Designing a minibinder against a Thelohanellus kitauei protein

The target is the calcineurin-like phosphoesterase domain-containing protein of Thelohanellus kitauei.

Target sequence: MKFFDFILLFLMIKTYINIRVNVSFDYLNVIVLGDFGLPEDSLGIKMDVVKSIKKKHKKNPFNLGLMLGDNVYPHGVRTEDHNMLFQRFTHSFPSKAFKFRFLAVLGNHDYEGDPKSQIQYHFEVDQRFYMPYRYYFYGIVPN

Starting binder sequence: MRIEGAARLGLYTDPDDRSRAVVGLLRLPTGELRELRYDSANPARFTDRHLATVPLEEAERIFDEAVERARRRA

Backbone model:
């Protein structure tokens, strides 16, 4: 039987990333979304909202999105089931039309699933769904 | 040295809220602090609240403390 002694040194870990985002305006034009986490094909209202956002984006482009949860309703993402965020985010906001990041945060229903798999989605599937950690900083620097 | 025109967003689930309301804390380079809050249990859903306008150094301290508190409680 092997015995492992861990000496926990004081570790000042800040779980944040400073990210620079180039902006082309004197102001930051941000789209803020909440509770968008239903599949596209089960929401007549979601498609109308997406159409409205696309029209506004063409007229006065957004630089950044905020997705303030829930990202996957009603019980978050099943472990490594990337189709769930694809159907709820990537398909609804295709990269051809929306070339900016959406800064995502976990909502209450997202914690009923697997938050780690949402972080994986950012790194492995669609980097525009920005979730490097469960909580983070994001820096915005003029061009 | 500060980067002129820089802004910061802190993004977290509120550790003190049983509904786990989601917070976007915005610190502008002017020293303005704003709070964007989404809570599906709140009839208004979204709130956008001016918290303060203070010297940038103080705004940065307040910003860092808020996000660190969320990190500790997560």
């Amino acid at each position: 039987m092997k015995f492992f002694d861990f000496i926990l040194l004081f570790l000042m870990i800040k779980t944040y990333i400073n990210i620079r985002v180039n902006v082309s305006f004197d102001y930051l034009n941000v789209i803020v979304l909440g509770d968008f986490g239903l599949p596209e094909d089960s929401l007549g209202i979601k498609m109308d909202v997406v159409k409205s956002i696309k029209k506004k984006h063409k007229k006065n482009p957004f630089n950044l999105g905020l997705m303030l949860g829930d990202n996957v309703y009603p019980h978050g993402v099943r472990t490594e089931d990337h189709n769930m965020l694809f159907q709820r985010f990537t398909h609804s906001f295709p990269s051809k039309a929306f070339k900016f990041r959406f800064l995502a945060v976990l909502g209450n229903h997202d914690y009923e699933g697997d938050p780690k798999s949402q972080i994986q989605y950012h790194f492995e599937v669609d980097q525009r769904f920005y979730m490097p950690y469960r909580y983070y900083f994001y820096g915005i620097v003029p061009n | 040295m500060r980067i002129e025109g820089a802004a910061r967003l802190g993004l977290y689930t509120d550790p003190d809220d049983r509904s786990r309301a989601v917070v976007g804390l915005l610190r502008l380079p002017t020293g303005e602090l704003r709070e964007l809050r989404y809570d599906s249990a709140n009839p208004a859903r979204f709130t956008d609240r001016h918290l303060a306008t203070v010297p940038l150094e103080e705004a940065e301290r307040i910003f860092d403390e808020a996000v660190e508190r969320a990190r500790r409680r997560a």

Nothing here comes from measurement; every structure and outcome is a computed prediction.

Q: Does mutating the binder's glutamate 4 to leucine and leucine 9 to tryptophan strengthen binding?

A: No, predicted binding gets weaker, and the starting design remains the incumbent, the best so far. Leu9, on the binder's first strand, rests against target Leu66 and shares a backbone hydrogen bond with target Tyr138, while binder Glu4 only grazes target Pro142. The candidate cannot be placed reliably on the target. Tryptophan may be too bulky here, though neither mutation is tested alone.

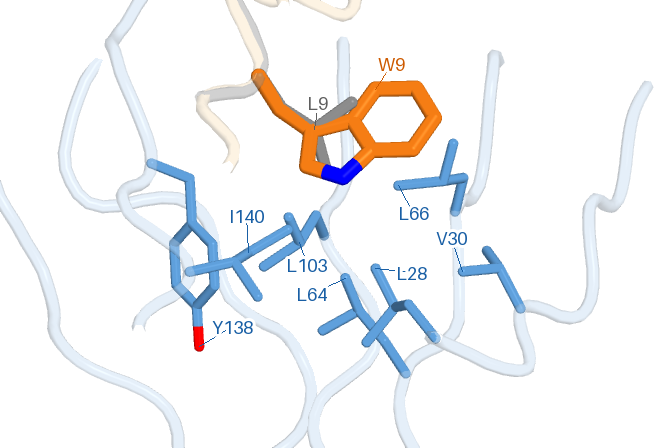
Leucine 9 to tryptophan, overlaid on the earlier pose, with the old side chain gray, the new one orange and target residues, including Leu66 and Tyr138, blue. Only one of the repeated predictions is pictured each time, with dashes for its possible hydrogen bonds; the text counts only contacts that most of the models share.

Q: What is the verdict on the binder's serine 19 to valine with valine 22 to isoleucine?

A: Strongly detrimental, by prediction. Val22, on the binder's second strand, sits against target Leu68 and Val105, and binder Ser19 brushes target Asn108. No dependable complex emerges. Isoleucine's extra carbon might crowd the patch, or valine might suit the loop poorly.

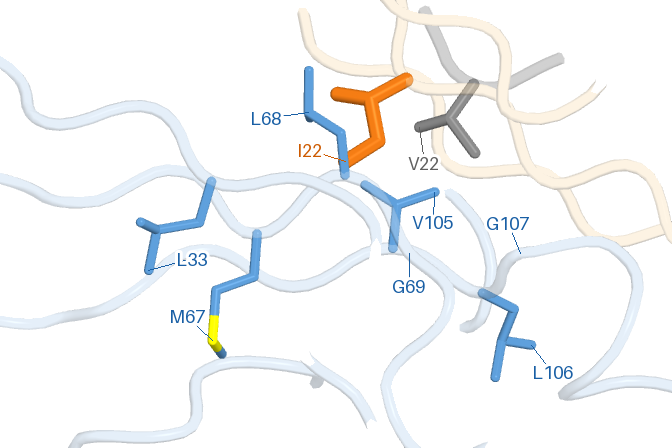
Valine 22 to isoleucine, overlaid on the earlier pose near target Leu68 and Val105.

Q: Is a binder with arginine 8 to proline and valine 22 to alanine predicted to bind more strongly or more weakly?

A: It is predicted to bind more weakly, and its placement is uncertain. In the incumbent, Arg8 lies against target Phe137. Proline lacks a backbone amide hydrogen and could distort the first strand, while alanine offers target Leu68 and Val105 less hydrophobic surface. Either could be responsible.

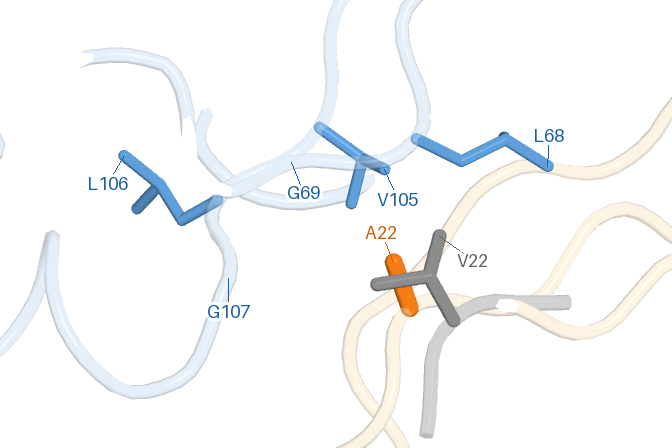
Valine 22 to alanine, beside target Leu68 and Val105.

Q: Briefly, what do the binder's tyrosine 38 to arginine and alanine 74 to methionine do to binding?

A: Predicted binding stays about the same, so the incumbent stands. At binder position 38, on the third strand, arginine keeps tyrosine's packing against target Gly34 and Leu68 but trades a hydrogen bond to Asp35 for a salt bridge to Asp70. Binder Met74 reaches target Arg134 as well as Tyr135, while binder Arg45 loses its salt bridge to target Asp35. Gains and losses plausibly cancel.

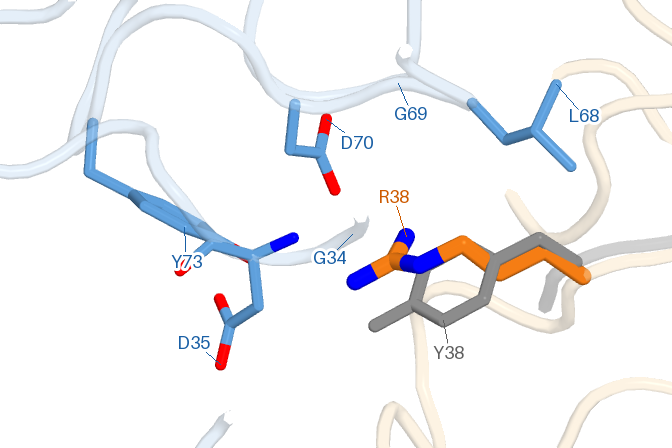
Tyrosine 38 to arginine near target Asp35, Leu68 and Asp70, with the old binder overlaid on the new pose.

Q: Does changing the binder's leucine 11 to glutamine and leucine 36 to tyrosine sacrifice binding strength?

A: Yes, predicted strength falls, and no trustworthy pose is found. Binder Leu11 nestles among target Leu103, Val105 and Tyr136, a hydrophobic cluster that probably disfavors a polar amide. Binder Leu36 only skims target Val32 and Leu66, but a larger tyrosine could also interfere.

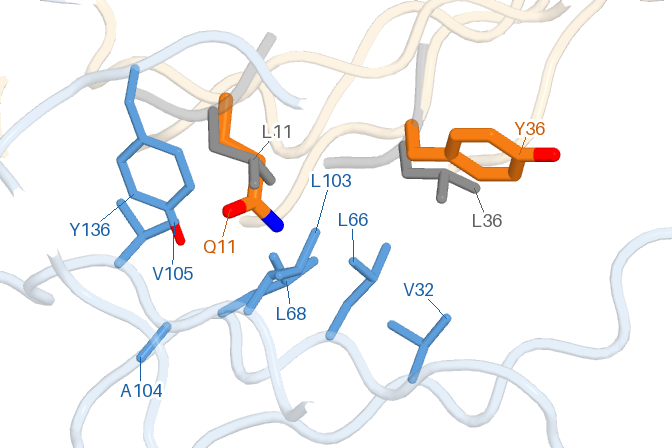
Leucine 11 to glutamine and leucine 36 to tyrosine, overlaid on the earlier pose near target Val32, Leu103, Val105 and Tyr136.

Q: Do the binder's glycine 10 to alanine and valine 67 to phenylalanine strengthen binding?

A: Yes, predicted binding strengthens, and this candidate becomes the incumbent. On the binder's helix, Val67 meets only target Phe137, whereas Phe67 spans Tyr135, Tyr136 and Phe137. A broad ring seems well matched to this aromatic stretch. Binder Ala10 makes as little contact as glycine does, but may steady its strand, so the credit cannot be divided.

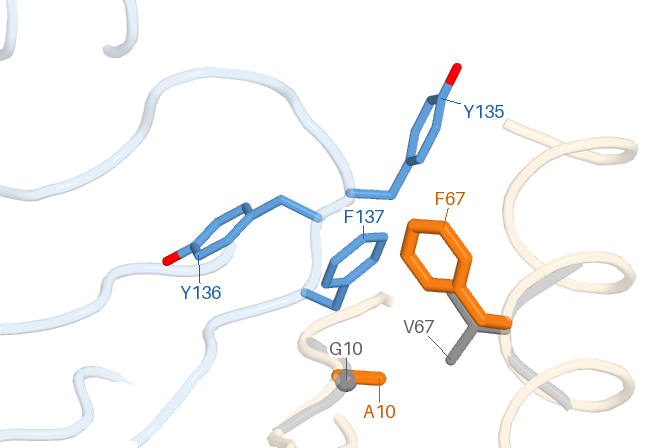
Valine 67 to phenylalanine and glycine 10 to alanine near target Tyr135, Tyr136 and Phe137, with the old binder overlaid on the new pose.

Q: What is the verdict on the binder's leucine 9 to glutamine with arginine 45 to lysine?

A: Highly detrimental in the prediction, with no reliable complex to inspect. Glutamine would put a polar group where binder Leu9 meets hydrophobic target Leu66. Lysine keeps the charge of binder Arg45 but may not reproduce its salt bridge to target Asp35.

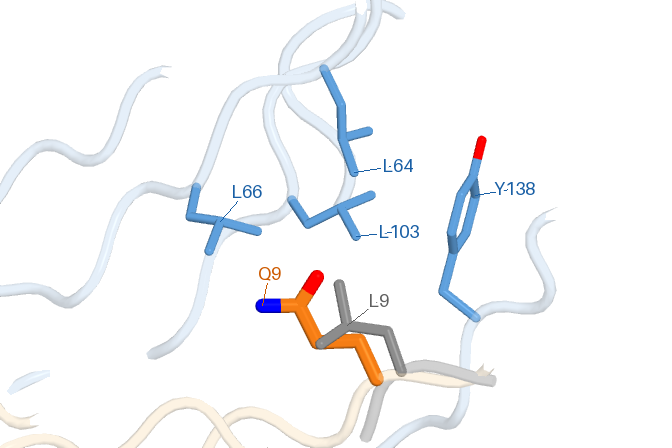
Leucine 9 to glutamine, near target Leu64, Leu66 and Tyr138.

Q: Is the binder's tyrosine 12 to asparagine predicted to strengthen or weaken binding?

A: It is predicted to weaken it greatly, leaving no convincing pose. Binder Tyr12 has only glancing contact with target Val105 and Tyr135, so contacts do not explain the size of the loss. Asparagine favors strands less than tyrosine does and may unsettle this one.

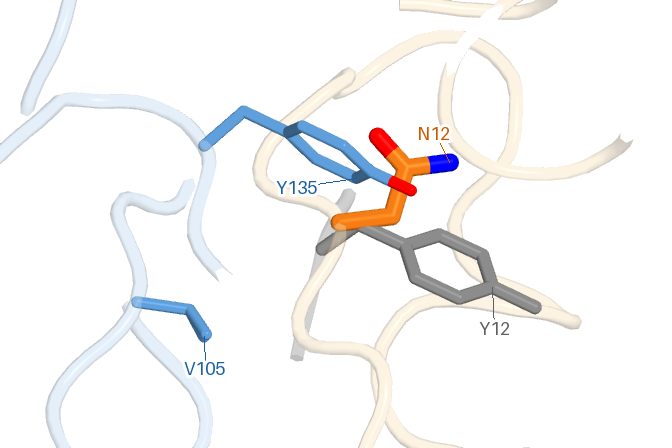
Tyrosine 12 to asparagine, beside target Val105 and Tyr135.

Q: Briefly, how do the binder's tyrosine 12 to phenylalanine and alanine 74 to glutamine affect binding?

A: They impair predicted binding. Binder Gln74 adds a backbone hydrogen bond to target Arg134, but the pose moves, and binder Ala7, Leu9 and Leu36 lose their packing against target Val23, Leu66 and Ile19, respectively. That lost packing may outweigh the new bond.

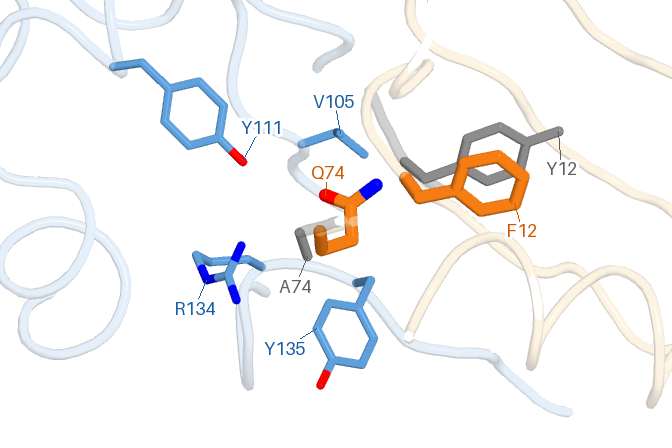
Alanine 74 to glutamine and tyrosine 12 to phenylalanine, near target Val105, Arg134 and Tyr135.

Q: Do the binder's alanine 7 to glycine and tyrosine 12 to proline sacrifice binding strength?

A: Yes, predicted strength drops sharply, and the candidate finds no secure placement. Binder Ala7 touches target Val23 and Ile140 and pairs with the Ile140 backbone. Glycine removes its methyl group and adds flexibility, while proline tends to break strands. Both could undermine the first strand's pairing with the target.

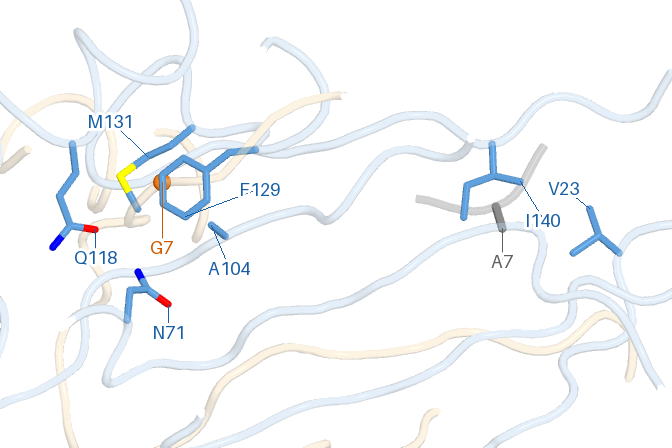
Alanine 7 to glycine, overlaid on the earlier pose, with target residues including Val23 and Ile140.

Q: Does mutating the binder's leucine 11 to alanine and arginine 71 to isoleucine strengthen binding?

A: No, modelled binding gets weaker. Binder Ala11 keeps the backbone hydrogen bond to target Tyr136 but no longer reaches Leu103 or Val105. Binder Ile71 still leans on target Tyr135, as arginine does. The underfilled hydrophobic cluster is therefore the likelier cause.

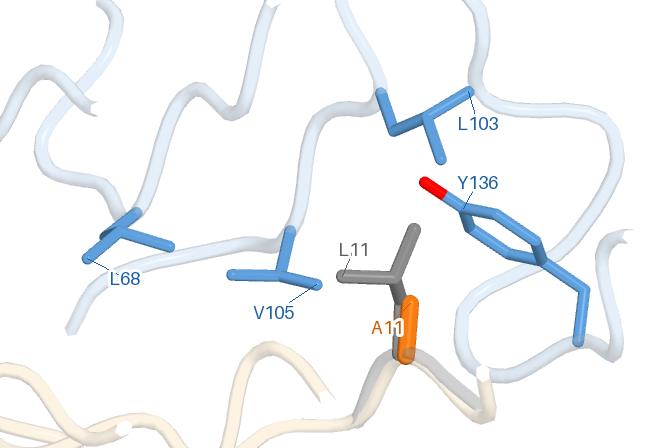
Leucine 11 to alanine, among target Leu103, Val105 and Tyr136.

Q: What is the verdict on the binder's tyrosine 12 to phenylalanine alone?

A: Detrimental to predicted binding. Either ring only grazes target Val105 and Tyr135, yet the binder shifts, and its Phe46 leaves target Thr15, Tyr16 and Leu33 for Ile19. The tyrosine hydroxyl appears to matter, although its direct contacts do not show why.

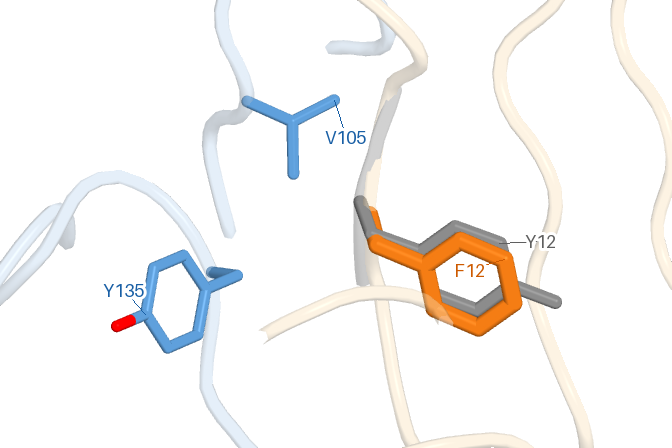
Tyrosine 12 to phenylalanine, beside target Val105 and Tyr135.

Q: Are the binder's alanine 41 to aspartate and alanine 74 to glutamine predicted to strengthen or weaken binding?

A: They are predicted to strengthen it, and both pass into the new incumbent. Binder Gln74 keeps alanine's contact with target Tyr135. Binder Asp41 has no lasting target contact, but its neighbor Ser40 gains a hydrogen bond to target Asn108, so aspartate may help arrange that loop. Neither mutation is isolated, although the earlier setback involving Gln74 now looks more attributable to Phe12.

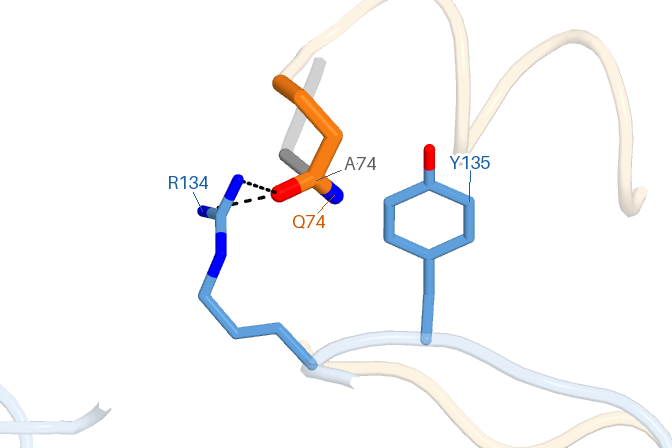
Alanine 74 to glutamine, near target Arg134 and Tyr135.

Q: Briefly, what do the binder's arginine 34 to methionine and glutamine 74 to asparagine do to binding?

A: They severely impair predicted binding. Binder Asn74 lies against target Tyr111 and Arg134 instead of Tyr135, and binder Leu9 parts from target Leu66. Losing Tyr135 may matter. Binder position 34 has no persistent target contact either way, but removing its charge could affect the binder's own fold.

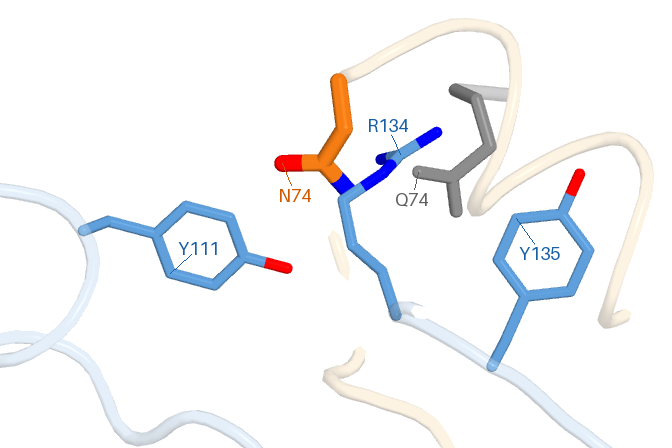
Glutamine 74 to asparagine, near target Tyr111, Arg134 and Tyr135.

Q: Does tyrosine 12 to phenylalanine sacrifice binding strength in the present incumbent?

A: Yes, computed strength is lost. Both rings rest on target Tyr135, but the pose shifts, separating binder Leu9 from target Leu66 and breaking the hydrogen bond between binder Ser40 and target Asn108. The preference for tyrosine thus holds in a second background.

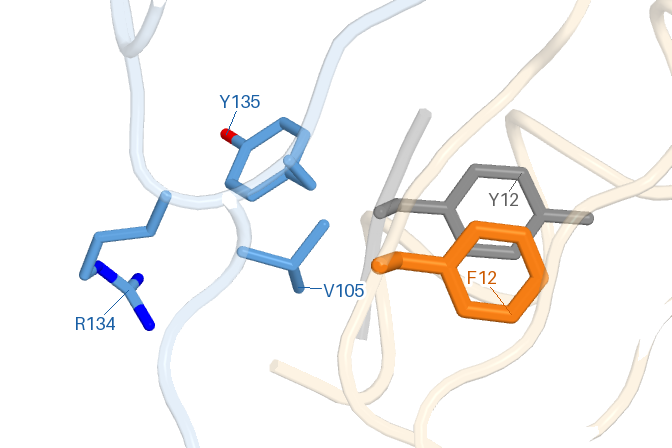
Tyrosine 12 to phenylalanine, near target Val105, Arg134 and Tyr135.

Q: Does the binder's arginine 20 to glutamine strengthen binding?

A: Yes, predicted binding strengthens greatly, and this candidate takes over as incumbent. Arg20, on the binder's second strand, touches target Asn108, whereas Gln20 makes no sustained contact. The binder resettles, with its Leu9 moving from target Leu66 to Tyr138 and Ile140, its Ala10 meeting target Phe137, and its Val22 leaving target Leu68 and Val105. The benefit seems indirect: the long, charged arginine may have held the binder in a less favorable position.

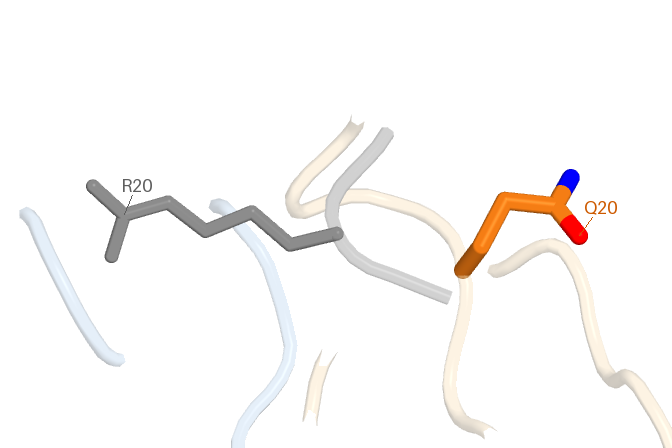
Arginine 20 to glutamine, with the old binder overlaid on the new pose and no target residue near enough to draw.

Q: What is the verdict on the binder's tyrosine 38 to phenylalanine with phenylalanine 67 to alanine?

A: Very detrimental, as modelled. Lacking the hydroxyl, binder Phe38 loses the hydrogen bond to target Asp35 and settles among hydrophobic Ile17, Val32, Leu66 and Leu68. Binder Ala67 gains a backbone hydrogen bond to target Tyr135 but loses Tyr136. In the shifted pose, the first strand also gives up packing on target Tyr138 and Ile140. Either mutation may have released an anchor.

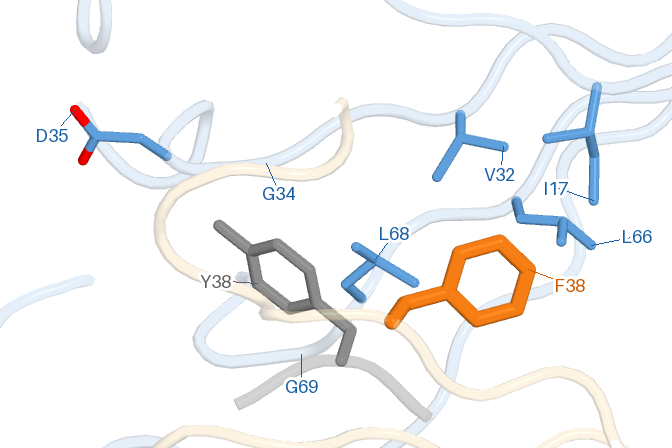
Tyrosine 38 to phenylalanine, near target Ile17, Val32, Asp35, Leu66 and Leu68.

Q: Are the binder's leucine 25 to methionine and phenylalanine 67 to valine predicted to strengthen or weaken binding?

A: They are predicted to weaken it greatly. Binder Val67 retains only target Phe137, the pose moves, and binder Leu9 stops packing against target Tyr138. Binder position 25 loses just a faint touch with target Val21. Although never changed alone, position 67 again appears to need its large ring.

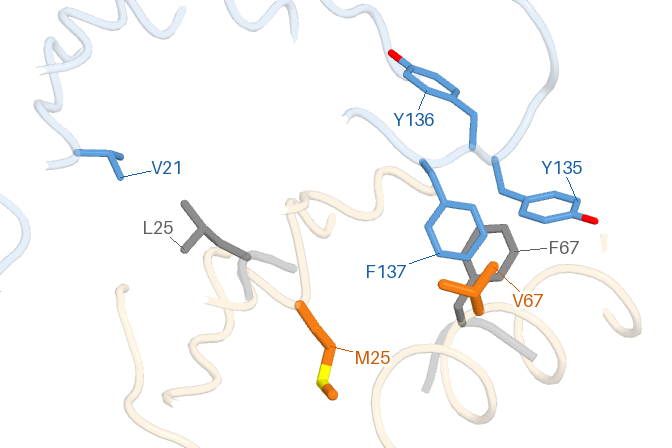
Phenylalanine 67 to valine and leucine 25 to methionine, near target Val21, Tyr135, Tyr136 and Phe137.

The best design overall carries glycine 10 to alanine, arginine 20 to glutamine, alanine 41 to aspartate, valine 67 to phenylalanine and alanine 74 to glutamine. It is predicted to bind far better than the start, and its interface is modelled with confidence.

Final binder sequence: MRIEGAARLALYTDPDDRSQAVVGLLRLPTGELRELRYDSDNPARFTDRHLATVPLEEAERIFDEAFERARRRQ

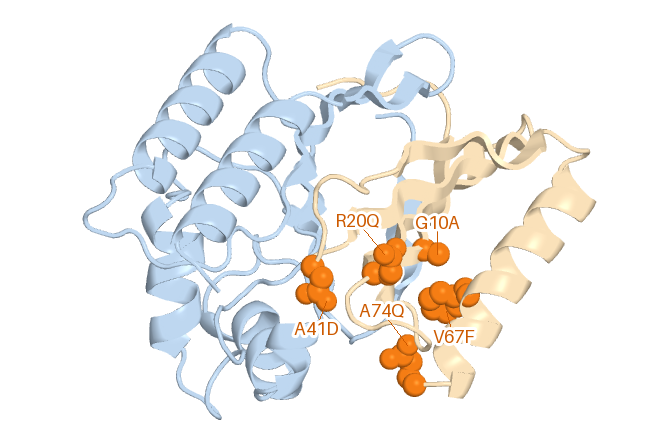
The final complex, with the target pale blue, the binder pale orange and side chains that differ from the start as orange spheres.

The predictions favor a binder whose first strand pairs with the target's backbone, joining binder Ala7, Leu9 and Leu11 to target Ile140, Tyr138 and Tyr136. Leucine suits positions 9 and 11, the latter reaching target Leu103 and Val105, and tyrosine is preferred at 12. The target's aromatic stretch from Tyr135 to Phe137 is best covered by a large ring at binder position 67, flanked by Phe63, Arg71 and Gln74.

The favored polar contacts are hydrogen bonds. In the final model, binder Tyr38 bonds to target Asp35, binder Ser40 and Asp41 to target Asn108, and binder Gln74 to target Tyr111 and Arg134. At binder position 20, neutral glutamine is preferred to arginine.

The predictions discourage replacing binder Tyr12, even with phenylalanine. On the less certain evidence of paired mutations, they also discourage proline or added glycine in the first strand, polar or oversized side chains at 9, polar or small ones at 11, resizing Val22, and shrinking Phe67.